Reshaping a minibinder for a bacterial ferredoxin subunit

Our target was a nitrite reductase/ring-hydroxylating ferredoxin subunit from Actinomycetes, or possibly one domain of it. The site combined valine-rich strands, a short helical stretch and loops bearing prolines, glycines, aromatic rings and an arginine.

The target sequence: MATHVVGTVDELPPGSVRVVPVGRYGIVVYNVDGQFHALNNYCPHMGAPICLGRITGVATGDAPGQKGWTRDGEVVECPWHGWKFLITDGKSLTKPVQRIRTYAVEVRDGQVILEVAGNSEKGGAA

The starting minibinder, with 82 residues and three helices: GPEDERRRDELTEELLWLYMMLEVIPRGSELYRAARAEIREVERELAEVASPEEVRRVLRSSERMAKRMKALADARQRGARQ

The predicted pose of the binder on its target:
Amino acid sequence: MATHVVGTVDELPPGSVRVVPVGRYGIVVYNVDGQFHALNNYCPHMGAPICLGRITGVATGDAPGQKGWTRDGEVVECPWHGWKFLITDGKSLTKPVQRIRTYAVEVRDGQVILEVAGNSEKGGAA
Amino acid sequence: GPEDERRRDELTEELLWLYMMLEVIPRGSELYRAARAEIREVERELAEVASPEEVRRVLRSSERMAKRMKALADARQRGARQ
């Protein structure tokens, strides 16, 4: 089985988060400005649950008074150690070689559909 | 035995993750019902390698721990909008 209904588009407004209980850790689905993205619920640093992380952005600038802000609503922050990941592709902004696995999400007939390859529904992490 | 203990540990970890998912899944949703069903399945598996008393303890402690982890995450994120 490869698809899971997450909810309706109306149930998942921008900024919303939902966890689908598939696979060992679950898969977290986000609405980022009307587009849906999905991440494995496991932070590669120490195994924190991504679903408990806040949605945030990225501070820019190196010095006081030079600070800016970018990518608001596009970043999830690991709840334990503050590692930041782009929701759109799972890449770590903290340790660039690290990445959270992503999954395809589609909208069909007003339903948000998570697509999971093959045998990932239970205990799929190796 | 050591093999049963490893299995109990694995199932206990699985329960904790499922209870953590429940903290952010809307009650009354189909996703909530699916997560509850997975918890019951893991409970049945745990009963094969643990006493009824141990099963009850693991379920209660896993739920409590998930609530503590959610509370900790919420406290860290005070002021954040979701």

At the outset, the binder's first helix set W17, M20, M21 and V24 against largely nonpolar surface, while its E13 formed a salt bridge with target R24. The following loop and second helix covered the target around R18 to P21, and the third helix reached target L52, R54 and W80.

Each candidate carried one or two swaps and was compared with the template, meaning the best design up to that point. Every gain, loss and unchanged result here, like every structure, was estimated by computer rather than measured.

1. M21Q in the first helix and E38K in the second were together predicted to be advantageous. The methionine had rested against target V19, P21, Y25 and G26; glutamine kept V19 and hydrogen-bonded to the backbone of Y25. Lysine grazed target P21, V22 and G23, where glutamate had made no lasting contact. Either swap could have supplied the gain, and both entered the template.

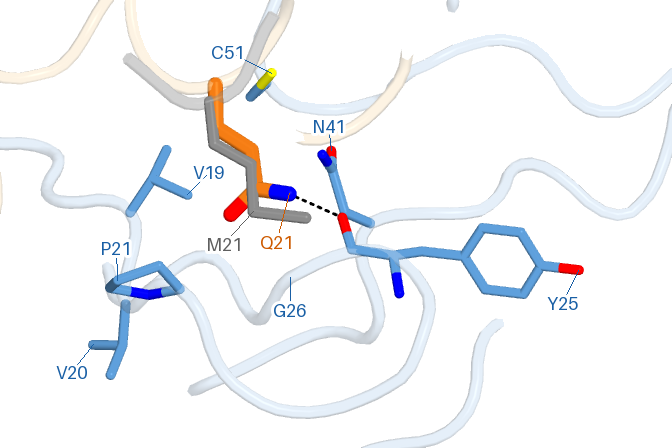
M21Q near target V19, P21 and Y25, with the old side chain gray, the new one orange and target residues blue. Each close-up shows one of several predicted models, with close polar atoms joined by dashes; a bond that most other predictions lack is treated as absent in the text.

2. K38F in the second helix, with R76V in the third, was far inferior by the score. The lysine had only brushed the target's P21 to G23 loop, and the arginine target P79 and W80. The candidate could not be placed reliably, and those light contacts did little to explain so large a drop.

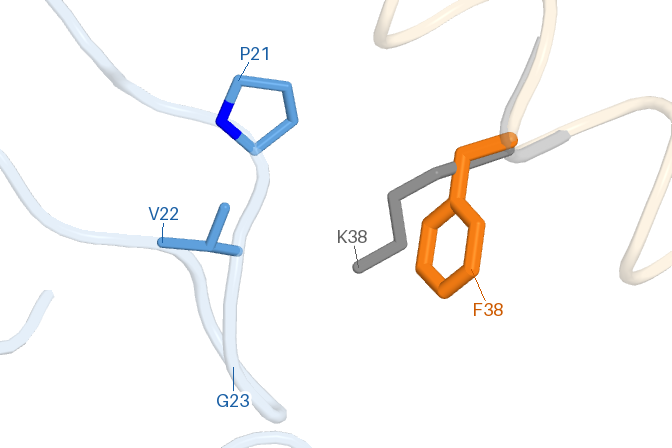
K38F, laid onto the template's pose, beside target P21, V22 and G23.

3. Pairing E13M in the first helix with A34F in the second was predicted to be severely damaging. No dependable arrangement of the complex emerged. Methionine could not preserve the salt bridge to target R24, and phenylalanine added bulk where alanine had just reached target P21. Lost charge pairing and crowding were both plausible causes.

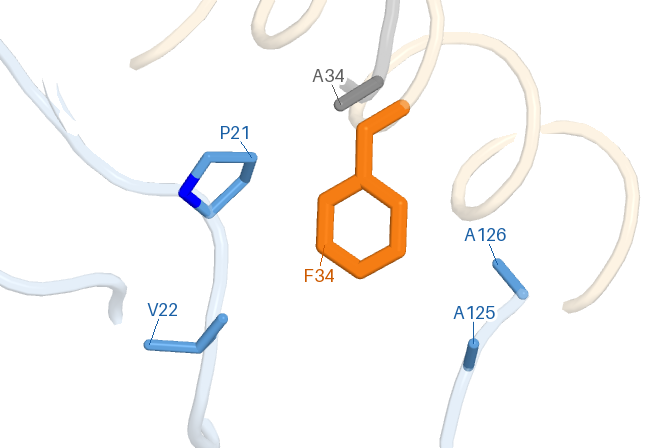
A34F with target P21 and V22.

4. L31P in the second helix and A80Q in the third gave a candidate inferior by the score. Leucine had leaned on target V20, whereas proline only skimmed P21. Glutamine lost alanine's faint contact with target R54, although binder Q21 gained contact with target P21. Proline lacks the backbone hydrogen that helices use, so it may have disturbed local shape as well as packing.

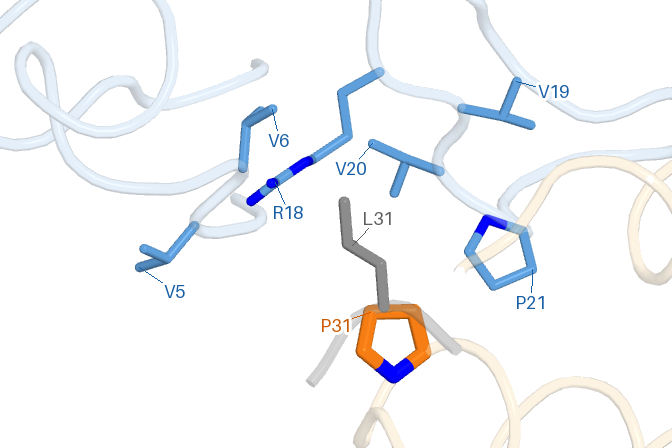
L31P among target V6, R18, V20 and P21.

5. W17F, alone in the first helix, was superior by the score. Phenylalanine retained tryptophan's contacts with target Y25, N41, Y42 and P49, giving up only G47. Meanwhile binder E13 settled against target Y25, and binder L31 against target P21. The smaller ring perhaps let the surrounding surfaces fit more closely. F17 was carried forward.

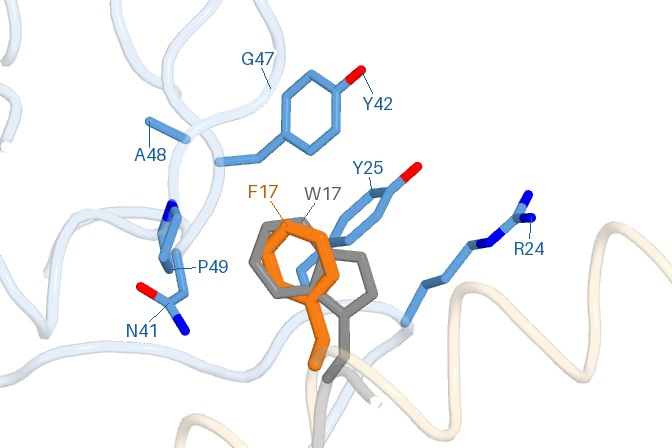
W17F amid target Y25, N41, Y42 and P49.

6. K70Y, in the third helix, was predicted to be damaging. Tyrosine made fuller contact with target L52 than lysine had, but the salt bridge between binder R76 and target E77 disappeared. The added local packing apparently did not repay its costs, and lysine stayed.

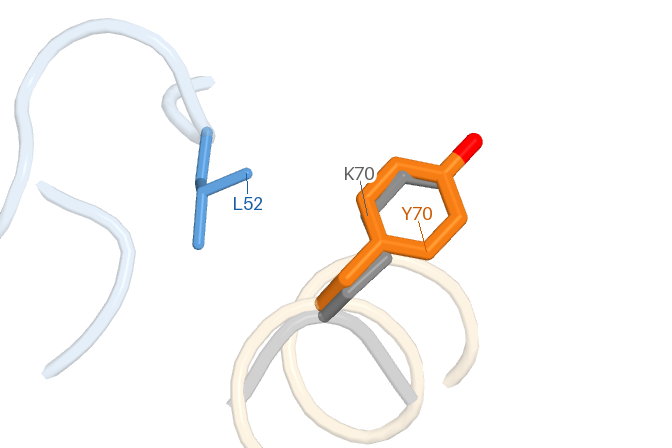
K70Y next to target L52.

7. E14H, in the first helix, was predicted to be tolerated, with little change either way. Glutamate had hardly reached target R24; histidine lay against it and hydrogen-bonded to the backbone of target G23. Binder A73 also met target L52. However, binder K38 lost its own bond to G23, and binder L31 lost target R18 and P21. Gains and losses seemed to cancel, and the template stood.

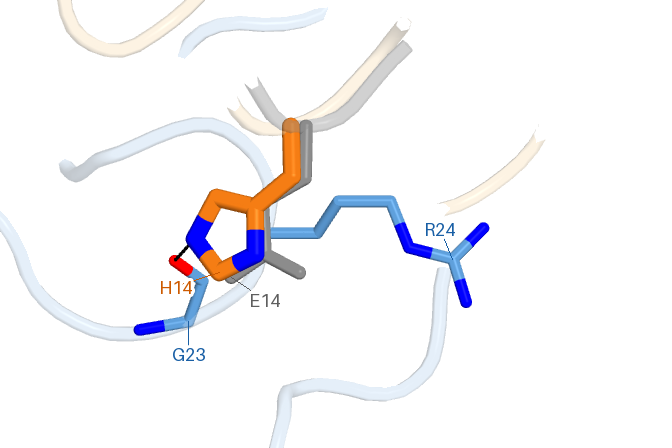
E14H beside target G23 and R24.

8. K38L in the second helix, combined with A80D in the third, was inferior by the score. Leucine traded lysine's hydrogen bond to the target G23 backbone for nonpolar contact with P21, and aspartate lost alanine's light touch on target R54. Binder A73 gained target L52, while binder E13 left target Y25. The lost hydrogen bond may have mattered, but neither swap was isolated.

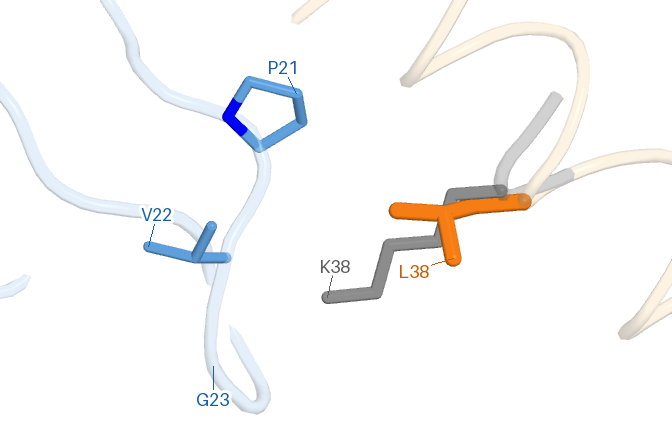
K38L alongside target P21, V22 and G23.

9. The first-helix swaps E14L and F17R came out about level with the template and were not kept. Leucine, like glutamate, merely grazed target R24. Arginine held target Y25 and bonded to the G47 backbone, but gave up N41, Y42 and P49. Binder V24 gained contact with target V17 and a backbone-to-backbone bond with V19, and binder I25 reached target P21. These additions may have offset the losses, which included binder E13's contact with Y25 and binder R76's salt bridge.

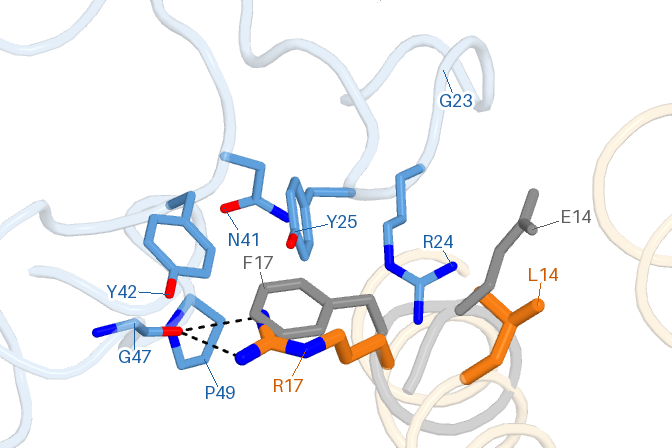
F17R and E14L with target R24, Y25, G47 and P49.

10. E10D, which shortened an acidic side chain in the first helix, was predicted to be tolerated, without benefit. The backbone hydrogen bond to target R24 persisted, and both D10 and E14 of the binder formed salt bridges with that arginine. Binder R76 lost its bridge to target E77, possibly balancing the account. The template kept E10.

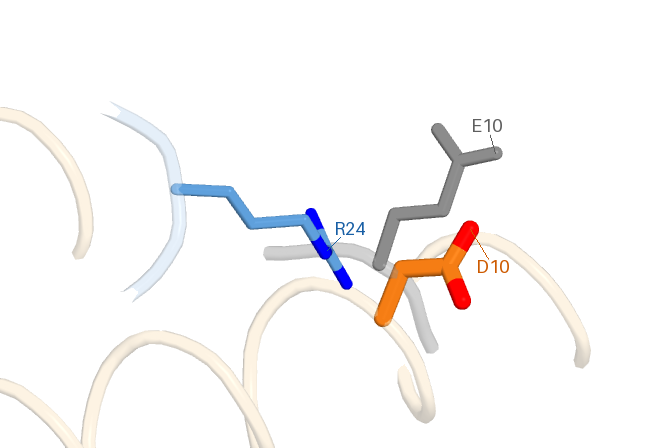
E10D near target R24.

11. E14H in the first helix, now joined by I25L in the following loop, was predicted to be advantageous. Histidine again engaged target R24 and the G23 backbone, while leucine took over isoleucine's contact with target V19. Binder Q21 gained target P21; binder V24 lost V19, L31 lost P21, and K38 lost its bond to G23. Since E14H alone had been neutral on this template, I25L seemed to matter, by itself or through the pairing. Both swaps were adopted.

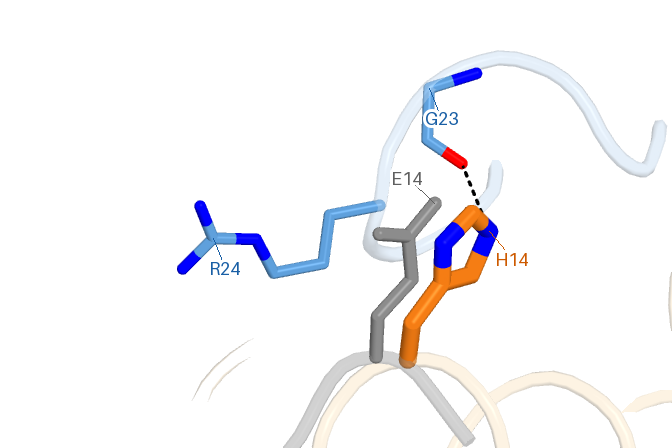
E14H shown with target G23 and R24.

12. F17L in the first helix and L25Y in the loop were far inferior by the score. The binder's position became too uncertain to read contacts. In the template, F17 had met target Y25, Y42 and P49, and L25 had met target V19. Removing a ring from the first patch, or forcing one into the second, may have spoiled the fit.

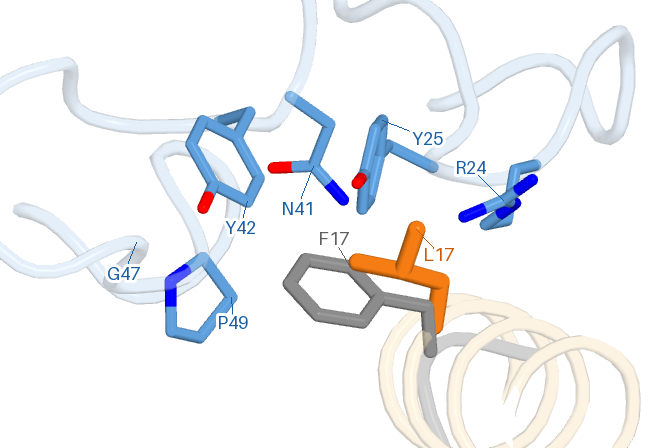
F17L, laid onto the template's pose, among target Y25, Y42 and P49.

13. M20K in the first helix, with L25F in the loop, was predicted to be strongly damaging. Methionine had covered target P49 and leucine target V19, but their replacements yielded no trustworthy complex. A charge facing nonpolar surface could have been costly, as could an aromatic ring at binder position 25.

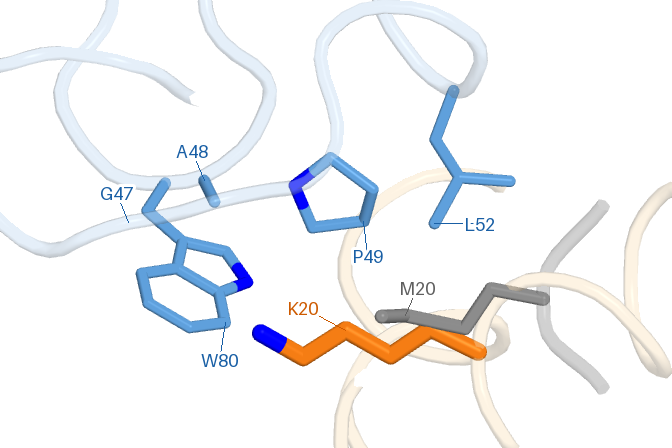
M20K near target P49, L52 and W80.

14. The single third-helix swap K70F was inferior by the score. Phenylalanine rested on target L52 just as lysine had, and binder A73 joined it there, so the contacts did not explain the decline. Together with K70Y, the result suggested that this position suited flexible, charged lysine better than a ring.

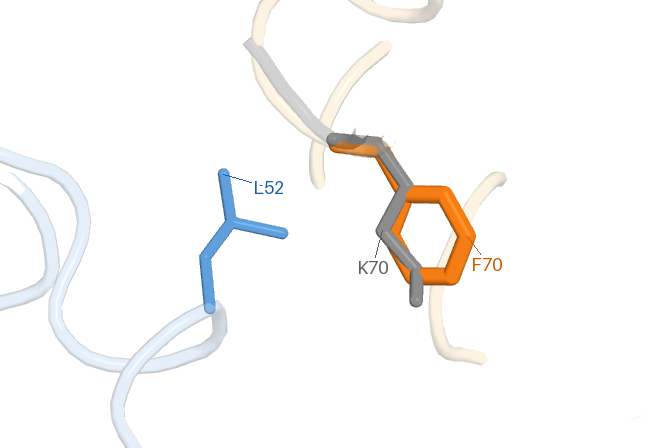
K70F beside target L52.

15. Q21I, in the first helix, was predicted to be tolerated, leaving matters essentially unchanged. Isoleucine kept target V19 but lost P21 and the hydrogen bond to the Y25 backbone, while binder L25 picked up target R18. That hydrogen bond therefore appeared dispensable, although glutamine remained in the template.

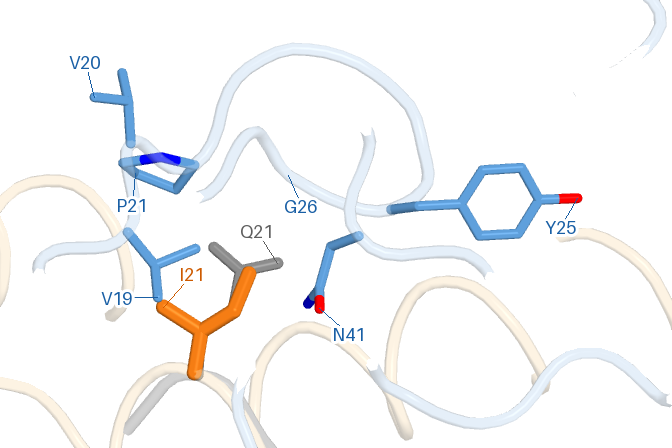
Q21I among target V19, P21 and Y25.

16. L25V in the loop and Q77Y in the third helix were predicted to be heavily damaging. Valine still touched target V19, and binder V24 regained it. Tyrosine kept glutamine's contact with target R54, added G53, and bonded to the backbones of target R54 and E77. The richer contacts offered no explanation, a reminder that an interface can look fuller and fare worse.

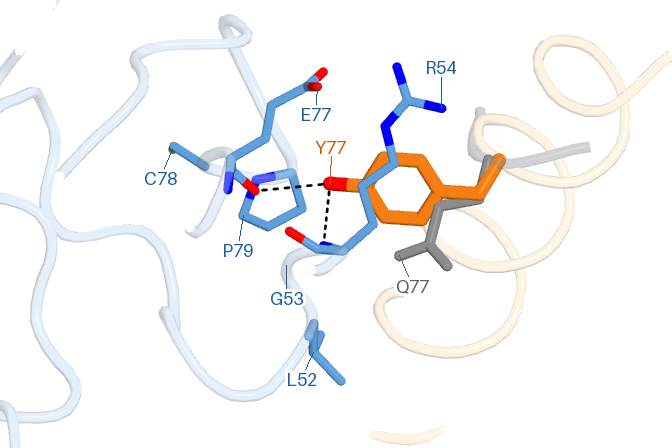
Q77Y with target G53, R54 and E77.

17. L31A in the second helix, alongside K70R in the third, was far inferior by the score. No reliable placement was found. Leucine had spanned target V6, R18 and V20, which alanine's lone methyl group could hardly do. That loss seemed the likelier cause, since arginine preserved the charge beside target L52, but the swaps were not tested separately.

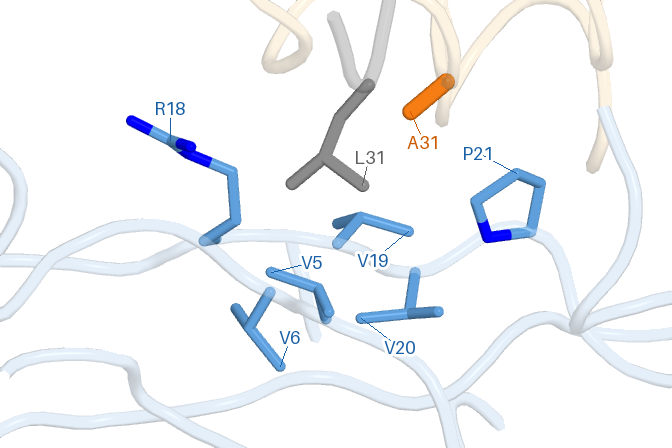
L31A amid target V6, R18 and V20.

18. M20F, alone in the first helix, was predicted to be advantageous. Methionine had contacted target P49; phenylalanine kept that contact and extended to target L52. A broad, rigid ring plausibly covered these two nonpolar side chains better than a slender, flexible chain. The swap was kept.

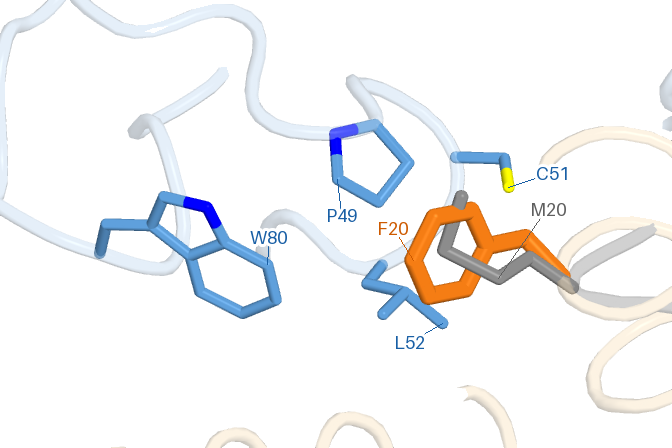
M20F near target P49, C51, L52 and W80.

That last candidate was the best overall, far superior to the start by the score. It carried E14H, W17F, M20F, M21Q, I25L and E38K.

Its sequence: GPEDERRRDELTEHLLFLYFQLEVLPRGSELYRAARAKIREVERELAEVASPEEVRRVLRSSERMAKRMKALADARQRGARQ

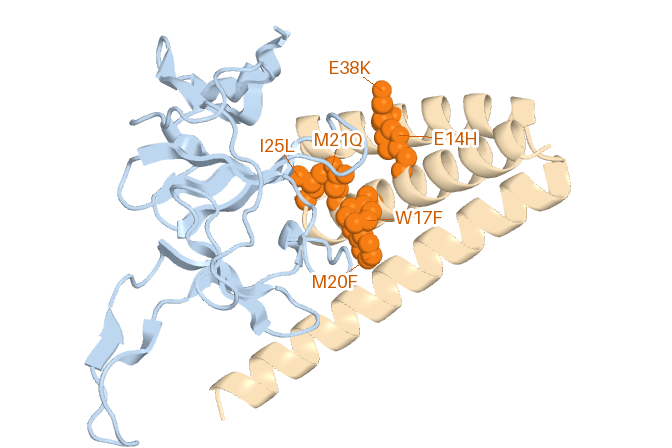
The whole final complex, with the target pale blue, the binder pale orange and side chains that differ from the start as orange spheres.

So what did this target want from a binder? The predictions favored a nonpolar core on the first helix, with phenylalanine at position 17 against target Y25, Y42 and P49, and another at 20 across target P49 and L52. These were the clearest lessons, because each gain came from a single swap. Binder position 21 accepted glutamine or isoleucine against target V19. Leucine was favored at 25, also against V19, and at 31, over target V6, R18 and V20, though that evidence came from paired swaps.

Around this core, the favored model gathered binder E10, E13 and H14 about target R24, with the acids forming salt bridges and the histidine bonding to the G23 backbone. Aspartate served about as well at 10. On the third helix, K70 lay against target L52, while R76 and Q77 bonded to the backbones of target P79 and L52.

The predictions argued against aromatic rings at binder position 70. More tentatively, they disfavored rings or valine at 25, a positive charge at 20, proline or alanine at 31, tyrosine at 77, and nonpolar replacements for E13, K38 or R76. Extra contacts alone were a poor guide to predicted binding, and each swap had to be judged across the whole interface.